Interviewer: A helix-borne tryptophan, among small greasy side chains and arginines, marks this site on an RNA polymerase sigma-70 region 2 domain-containing protein from Deinococcus. The binder is a nanobody.

Target sequence: MSIVSHVELGADAPLDVHAALLHDMVASKGSDMTACIQTFHRLLFALAARYPFPDPEEAVYLALSDIRHCCPGWTSSRLPAKVWVLAVAKRRFDQVARVNPSDERC

Starting binder: QVQLQESGGGLVQAGGSLRLSCVASGRDLSNDVMVWFRQAPGKERKFVAAILSGSPQYAESVKGRFTISRDNAKNTVHLQMNSLKPEDTAVYYCHSYDFGVTKSYWGKGTQVTVSS

Computed backbone of the complex, before any changes:
């Protein structure tokens, strides 16, 4: 019985939460890492599970860092917040899986 | 120069099916995020579906009815639309976002009209 209910419900509640954090991050040039973890962690761990990472927590943390750094690009992408977050994380996870942390363009 | 071209729209009765295609030229989009949006008359453009490798995402209103897929050999993305309803009537746009240069590309759209 969960109750992350302070925003529950509305028609698109899960998308609203992701978009709400990204809006805040773009406006303030970043939120603290705790807010990023609380909002995105399940989504990122689900994606990370598709990779053979020995340390998926480290990969997820790197992806969260990328999300915070790159979030000004979200509004120009026109992507829904969830799609954008997954795409950023996929780029990072692909790099970690290759063990080649080359330059990132953001 | 990147160009996206949609096709496959048309008039169909409710309950019917259509398959949309989006062909890209000027850039290999096989590893990009490809997205379908739609815009009904007088409304804002809305997300329909996206494909990120093997992880498709769908708007709730189309889950179970629409399927997005990619044909990398033809640099093409498809949207299979089944069980169509009148509220699916819209212009459907193909969209690609290049994270490397933070740039969006849009097609010109294809009209889908679902009659009751």
């Amino acid at each position: 019985m969960s109750i992350v209910s302070h925003v529950e419900l509305g028609a698109d509640a899960p998308l609203d939460v992701h978009a709400a954090l990204l809006h805040d991050m773009v406006a303030s040039k970043g939120s603290d890492m705790t807010a990023c973890i609380q909002t995105f962690h399940r989504l990122l761990f689900a994606l990370a599970a598709r990779y053979p990472f020995p340390d998926p927590e480290e990969a997820v943390y790197l992806a969260l860092s990328d999300i915070r750094h790159c979030c000004p690009g979200w509004t120009s992408s026109r992507l829904p917040a969830k799609v954008w977050v997954l795409a950023v994380a996929k780029r990072r996870f692909d790099q970690v899986a290759r063990v080649n942390p080359s330059d990132e363009r953001c | 120069q990147v160009q996206l071209q949609e096709s496959g729209g048309g008039l169909v009765q409710a309950g019917g099916s259509l398959r949309l295609s989006c062909v890209a030229s000027g850039r290999d989009l096989s590893n990009d995020v490809m997205v379908w949006f739609r815009q009904a008359p007088g409304k804002e453009r809305k997300f329909v579906a996206a494909i990120l490798s093997g992880s498709p995402q769908y708007a709730e209103s189309v889950k179970g009815r629409f399927t997005i897929s990619r044909d990398n050999a033809k640099n093409t993305v498809h949207l299979q639309m089944n069980s169509l309803k009148p509220e699916d009537t819209a212009v459907y746009y193909c969209h690609s976002y290049d994270f490397g240069v933070t740039k969006s590309y849009w097609g010109k759209g294809t009209q889908v009209t679902v009659s009751s």

How do they meet?

Designer: Every structure and binding change here comes from computation on predicted interfaces, not from measurement. Numbering is sequential along each chain, without an antibody scheme. In the binder's CDR3 loop, Phe99 rests on target Trp84, Ala87, Val88 and Arg91. CDR2 covers target Val83, Leu86 and Lys90, while the framework meets Arg78 and Pro80.

Interviewer: With that as the baseline, what does V33T/Q57W do to affinity?

Designer: Lowers it, in the prediction. In CDR1, Val33 touches target Ala87; in CDR2, Gln57 hydrogen-bonds to target Lys82 and lies against Val83 and Leu86. The mutant cannot be placed reliably, so neither threonine's polarity nor tryptophan's bulk can be singled out.

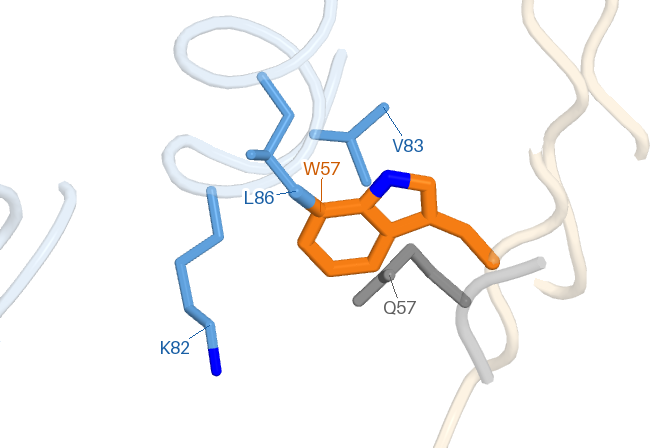
Q57W with target Lys82, Val83 and Leu86, the old side chain gray, the new orange and the target's residues blue. The close-ups each come from a single predicted structure, whose polar contacts are dashed; the text counts only contacts that most of the models share.

Interviewer: Is A50M/F99W a help, a hindrance or neither?

Designer: A large predicted hindrance. Both swaps enlarge side chains already in contact: CDR2's Ala50 on target Val83, and Phe99 on the helix bearing Trp84. Crowding is plausible, but there is no dependable pose to show it.

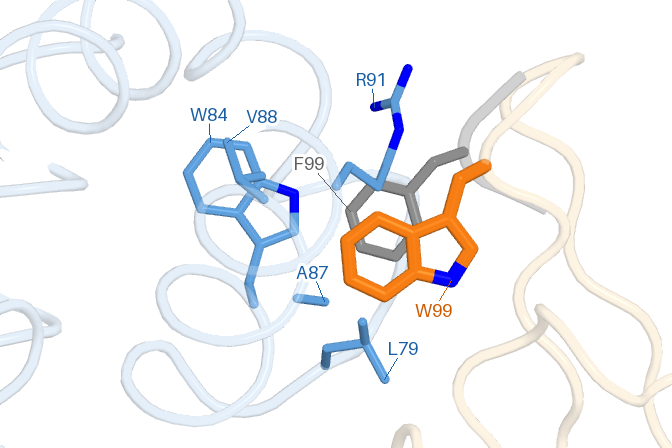
F99W laid onto the earlier pose, with target Trp84, Ala87, Val88 and Arg91.

Interviewer: How does G54D/G100Y affect the favourability of binding?

Designer: It is essentially unaffected in the model, so the baseline stays. Binder Asp54 replaces a backbone hydrogen bond to target Arg50 with a salt bridge, perhaps an even trade. Position 100 in CDR3 remains marginal, grazing target Arg91 and Asp103 instead of Arg105.

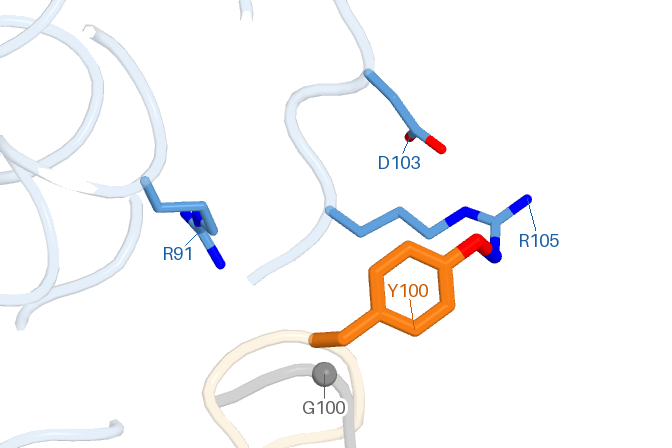
G100Y with target Arg91, Asp103 and Arg105.

Interviewer: What does Q57F/Y58W do to affinity?

Designer: Raises predicted affinity, making this the baseline. Binder Phe57 gives up the hydrogen bond to target Lys82 but keeps Val83 and Leu86 and, as the pose shifts, adds Leu9 and Leu15. A nonpolar ring plausibly suits that greasy cluster. Binder Trp58 just brushes Leu15, where tyrosine had no lasting contact. The swaps' contributions cannot be separated.

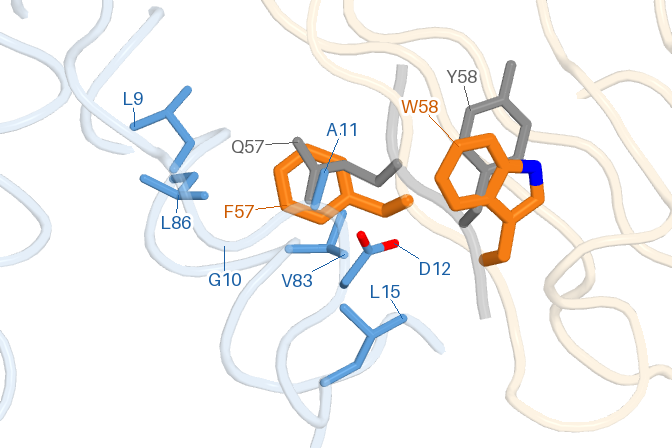
Q57F/Y58W with target Leu9, Leu15, Val83 and Leu86.

Interviewer: Your verdict on S55P/F57Y?

Designer: A hindrance, as modelled. Binder Ser55 touches target Leu9 and hydrogen-bonds to Arg50; proline merely leans on Arg50. Binder Tyr57 retains only target Leu86, possibly because its hydroxyl is unwelcome among nonpolar neighbours.

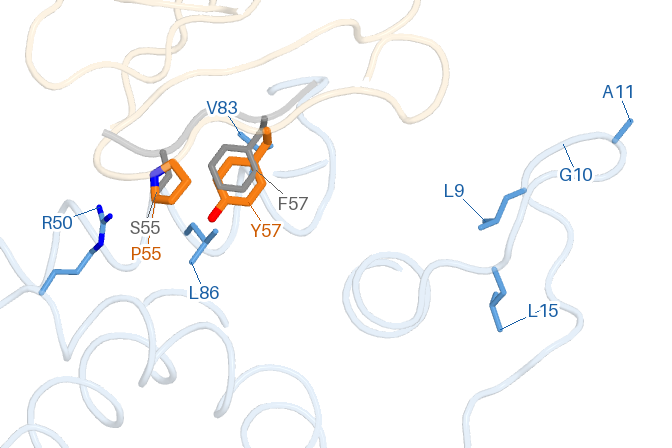
S55P/F57Y with target Leu9, Leu15, Arg50 and Leu86.

Interviewer: How does favourability respond to S55D/G100Y?

Designer: It goes up in the prediction, and both swaps join the baseline. Binder Asp55 stays against target Leu9 and turns the hydrogen bond with Arg50 into a salt bridge. Binder Tyr100 settles against target Arg91 and Asp103, where glycine only skimmed Arg91. G100Y brought no net gain earlier, which hints at the aspartate, though the baseline differed.

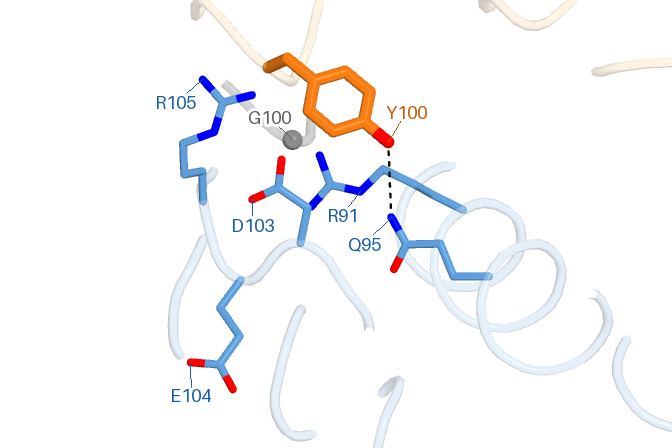
G100Y with target Arg91, Gln95 and Asp103.

Interviewer: What does G54S/F57M do to affinity?

Designer: Lowers it sharply, by the computation. Binder position 54 has no stable contact either way. Phe57 spans target Leu9, Gly10, Leu15, Val83 and Leu86, whereas methionine holds only Leu86 in a shifted pose. A flexible chain may substitute poorly for a broad ring.

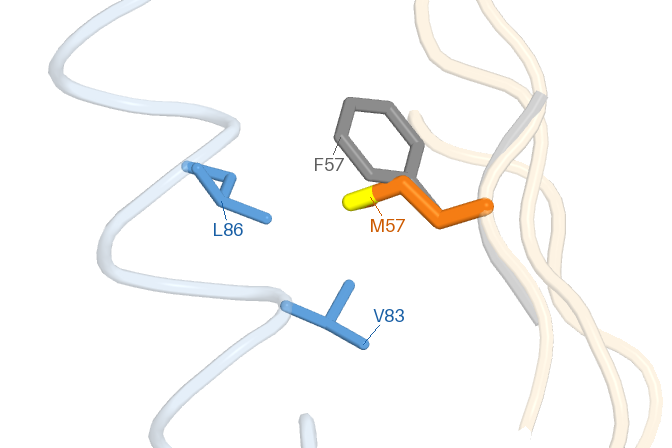
F57M with target Val83 and Leu86, the old binder laid onto the new pose.

Interviewer: Does F57K/W58L help or hinder?

Designer: It is predicted to hinder greatly. Binder Lys57 keeps only target Val83, and Leu58 loses tryptophan's faint touch on target Leu15. Bringing a charge to the greasy patch is a likely cost.

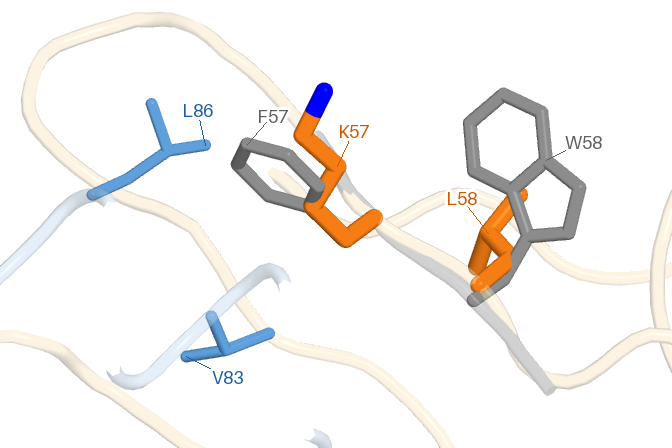
F57K/W58L with target Val83 and Leu86, the old binder laid onto the new pose.

Interviewer: How favourable is binding with L52W/F57V?

Designer: Far less so, in the model. CDR2's Leu52 nestles against target Leu86, Ala87 and Lys90. Tryptophan might overfill that spot while valine underfills Phe57's, but the mutant's placement is too uncertain to tell.

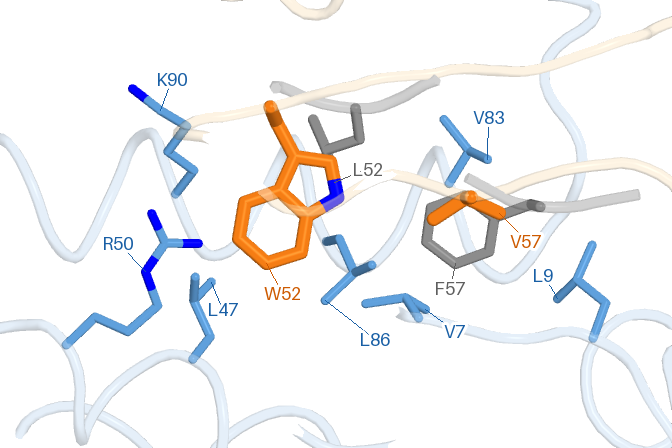
L52W/F57V with target Leu9, Val83, Leu86 and Lys90.

Interviewer: What happens to affinity with F57Q/S104E?

Designer: Predicted affinity falls. The restored binder Gln57 only grazes target Lys82 and Leu86, giving up the ring's broad packing. In CDR3, Glu104 hardly reaches target Ser76, like the serine before it. The binder shifts, and its Trp106 leaves target Arg78.

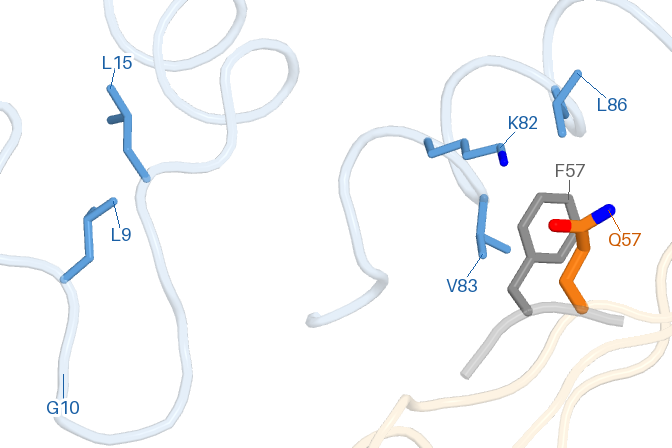
F57Q with target Leu9, Lys82, Val83 and Leu86.

Interviewer: Is L52Q/Y100P a help or a hindrance?

Designer: A computed hindrance. Binder Gln52 gains a hydrogen bond to the backbone of target Ala87 but loses Leu86. Binder Pro100 keeps target Arg91 and loses Asp103. The new bond apparently fails to repay the lost packing.

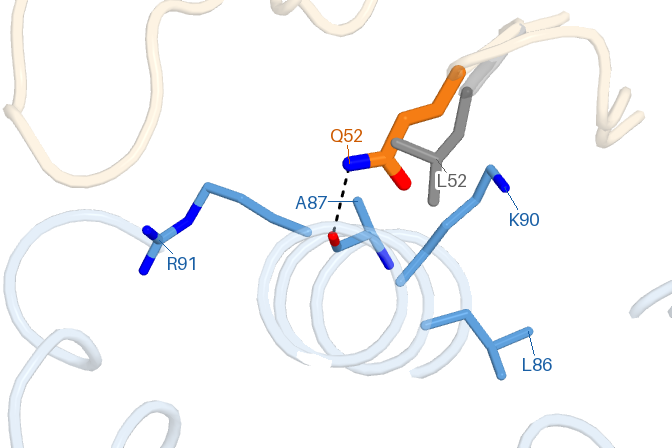
L52Q with target Leu86, Ala87 and Lys90, the old binder laid onto the new pose.

Interviewer: How is favourability affected by V33L/V35I?

Designer: It goes down steeply in the prediction. In CDR1, Val33 rests on target Leu79 and Val35 scarcely reaches it. Now Ile35 takes that contact, Leu33 moves to target Ala87, and binder Phe99 loses target Leu79 and Trp84. The extra bulk may lever the binder out of position.

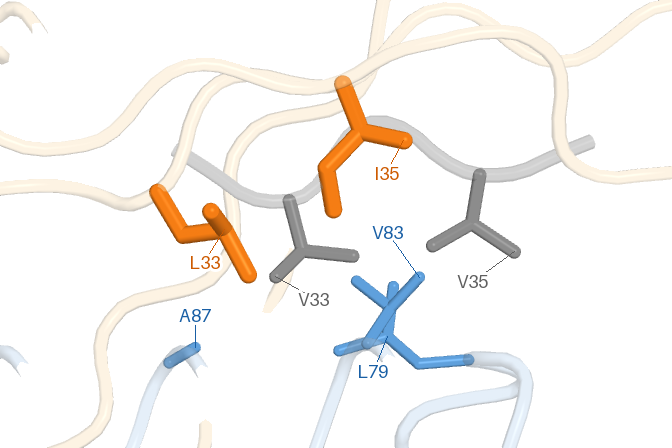
V33L/V35I with target Leu79, Val83 and Ala87.

Interviewer: What does L52Q/W58I do to affinity?

Designer: Lowers it greatly, as modelled. Binder Gln52 again trades target Leu86 for a bond to Ala87's backbone, and Ile58 loses the light contact with target Leu15. The shift also parts binder Ser53 from target Lys90. These contacts do not clearly explain so large a drop.

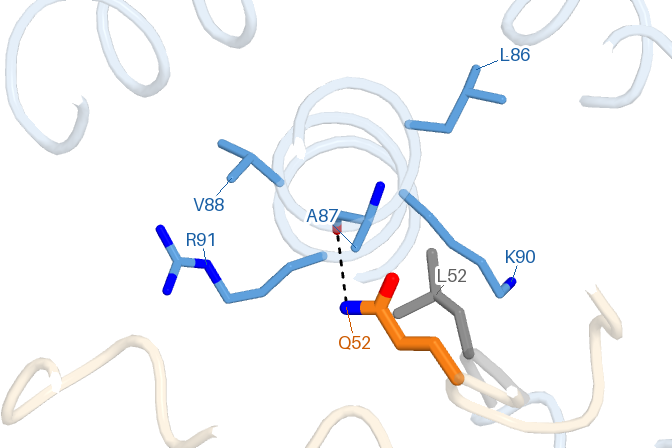
L52Q with target Leu86, Ala87, Val88 and Lys90, the old binder laid onto the new pose.

Interviewer: Your verdict on S53W/W58T?

Designer: A predicted hindrance. Binder Trp53 lies against target Ala87 and Lys90 but forfeits serine's hydrogen bond to that lysine. Binder Leu52 also loses Lys90, perhaps displaced by its bulky neighbour, and Thr58 no longer reaches target Leu15.

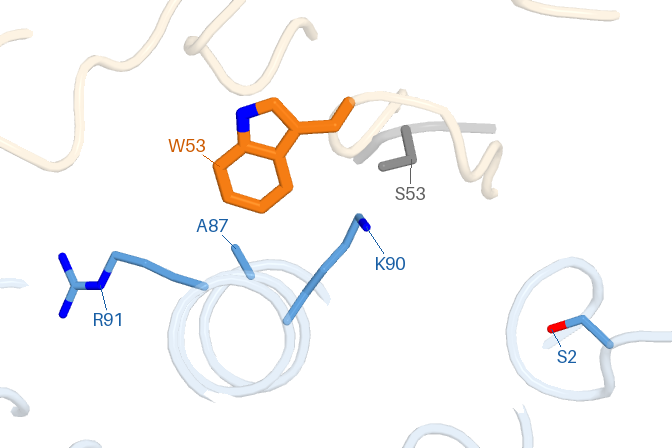
S53W with target Ala87, Lys90 and Arg91.

Interviewer: How does F99K/T102M affect favourability?

Designer: It goes up in the model, giving a new baseline. Binder Lys99 relinquishes target Leu79, Trp84 and Val88, keeps Ala87 and Arg91, and makes a backbone hydrogen bond to Arg91. Binder Met102 lies against target Cys70 and Trp84, where threonine only brushed Cys106. Methionine may take over covering the tryptophan, though neither swap is tested alone. The shifted pose also brings binder Phe57 onto target Val7.

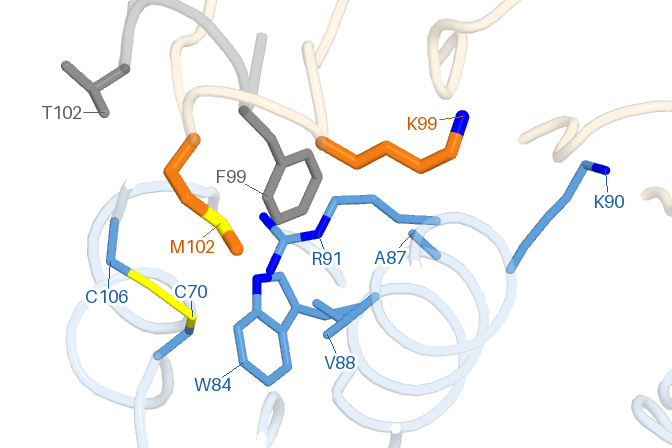
F99K/T102M with target Cys70, Trp84, Ala87 and Arg91.

Interviewer: What does F57L/Y100F do to affinity?

Designer: It is expected to lower it. Binder Phe57 now spans target Val4, Val7, Val83 and Leu86; leucine reaches only Leu86. Binder Phe100 stays on target Arg91 but loses the backbone hydrogen bond and the contact with Glu104. Either swap could be responsible.

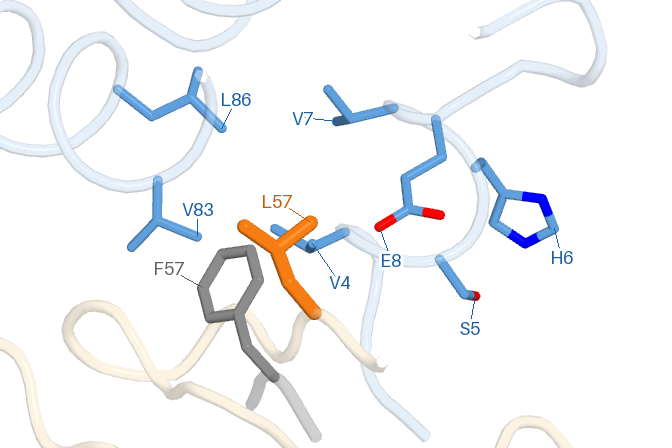
F57L with target Val4, Val7, Val83 and Leu86.

Interviewer: Is F57P/A59V a help, a hindrance or neither?

Designer: Neither, really, in the prediction, and the baseline stays. Binder Pro57 exchanges the ring's packing for a backbone hydrogen bond to target Arg50, while Val59 loses alanine's slight contacts with target Val7 and Leu9. The binder resettles with its Phe47 and Ala50 on target Val83, which may compensate.

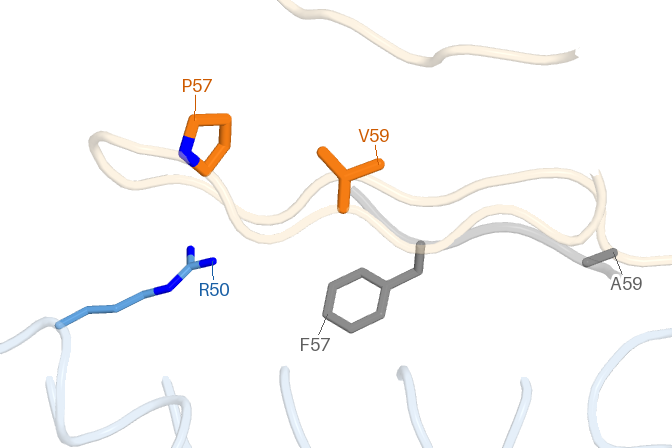
F57P/A59V with target Arg50, the old binder laid onto the new pose.

Interviewer: How does favourability change with L52A/K99R?

Designer: It drops heavily in the computation, and no trustworthy pose emerges. Alanine probably cannot match binder Leu52's reach across target Leu86, Ala87 and Lys90, and arginine would put a bulkier positive group near target Arg91. Both explanations are conjecture.

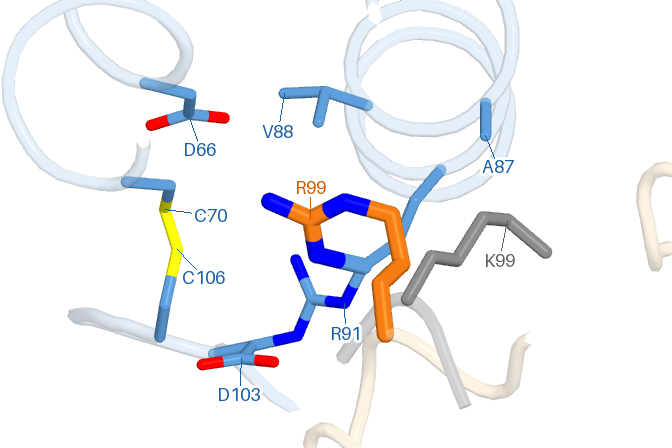
K99R with target Ala87, Val88 and Arg91.

Interviewer: What does W58S/Y100D do to affinity?

Designer: Nothing meaningful; predicted affinity holds steady and the baseline stays. Binder Trp58 touches target Ser5 and pairs backbones with Val7, whereas serine only skims Val7. Binder Asp100 loses packing against target Arg91 and Glu104 but keeps the backbone bond to Arg91. Its negative charge might compensate near that arginine; the contacts alone do not explain the tie.

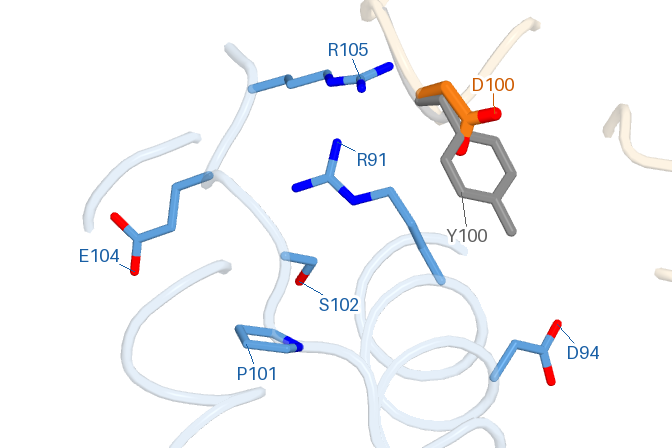
Y100D with target Arg91, Glu104 and Arg105.

Interviewer: Which design comes out best overall?

Designer: The one carrying S55D/Q57F/Y58W/F99K/G100Y/T102M. It is predicted to bind far better than the start, with a confidently modelled interface.

Final binder: QVQLQESGGGLVQAGGSLRLSCVASGRDLSNDVMVWFRQAPGKERKFVAAILSGDPFWAESVKGRFTISRDNAKNTVHLQMNSLKPEDTAVYYCHSYDKYVMKSYWGKGTQVTVSS

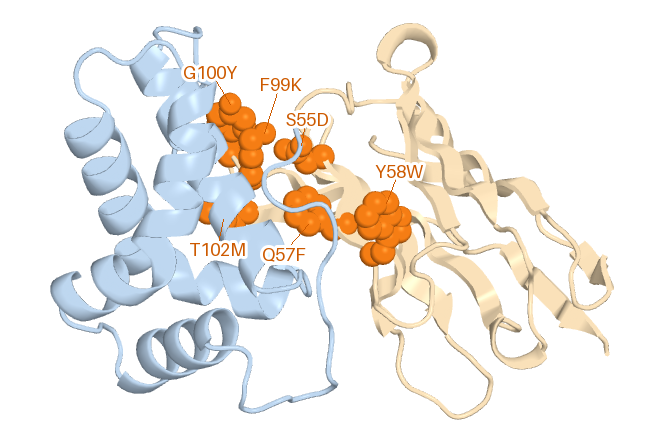
The final complex, target pale blue and binder pale orange, with side chains that differ from the start as orange spheres.

Interviewer: What does this target want from a binder?

Designer: The predictions favour nonpolar packing with polar anchors alongside. In CDR2, that means Phe57 bridging the target's N-terminal loop and Val83 and Leu86, Leu52 against the same helix, a small Ser53 by target Lys90, and Asp55 pairing with target Arg50. In CDR3, they favour Met102 on target Cys70 and Trp84 together with Lys99, and backbone hydrogen bonds from positions 99 and 100 to target Arg91. Binder Tyr97 on Trp84, and framework Phe37 and Trp106 on target Arg78, also carry the interface but are never varied.

Binder positions 58 and 100 need not be aromatic, since serine and aspartate together are tolerated. The predictions discourage extra bulk at 33 and 35, replacing Leu52, and replacing Phe57, where only proline, paired with Val59 in another pose, breaks even. Because the swaps all come in pairs, each single-position preference remains an inference.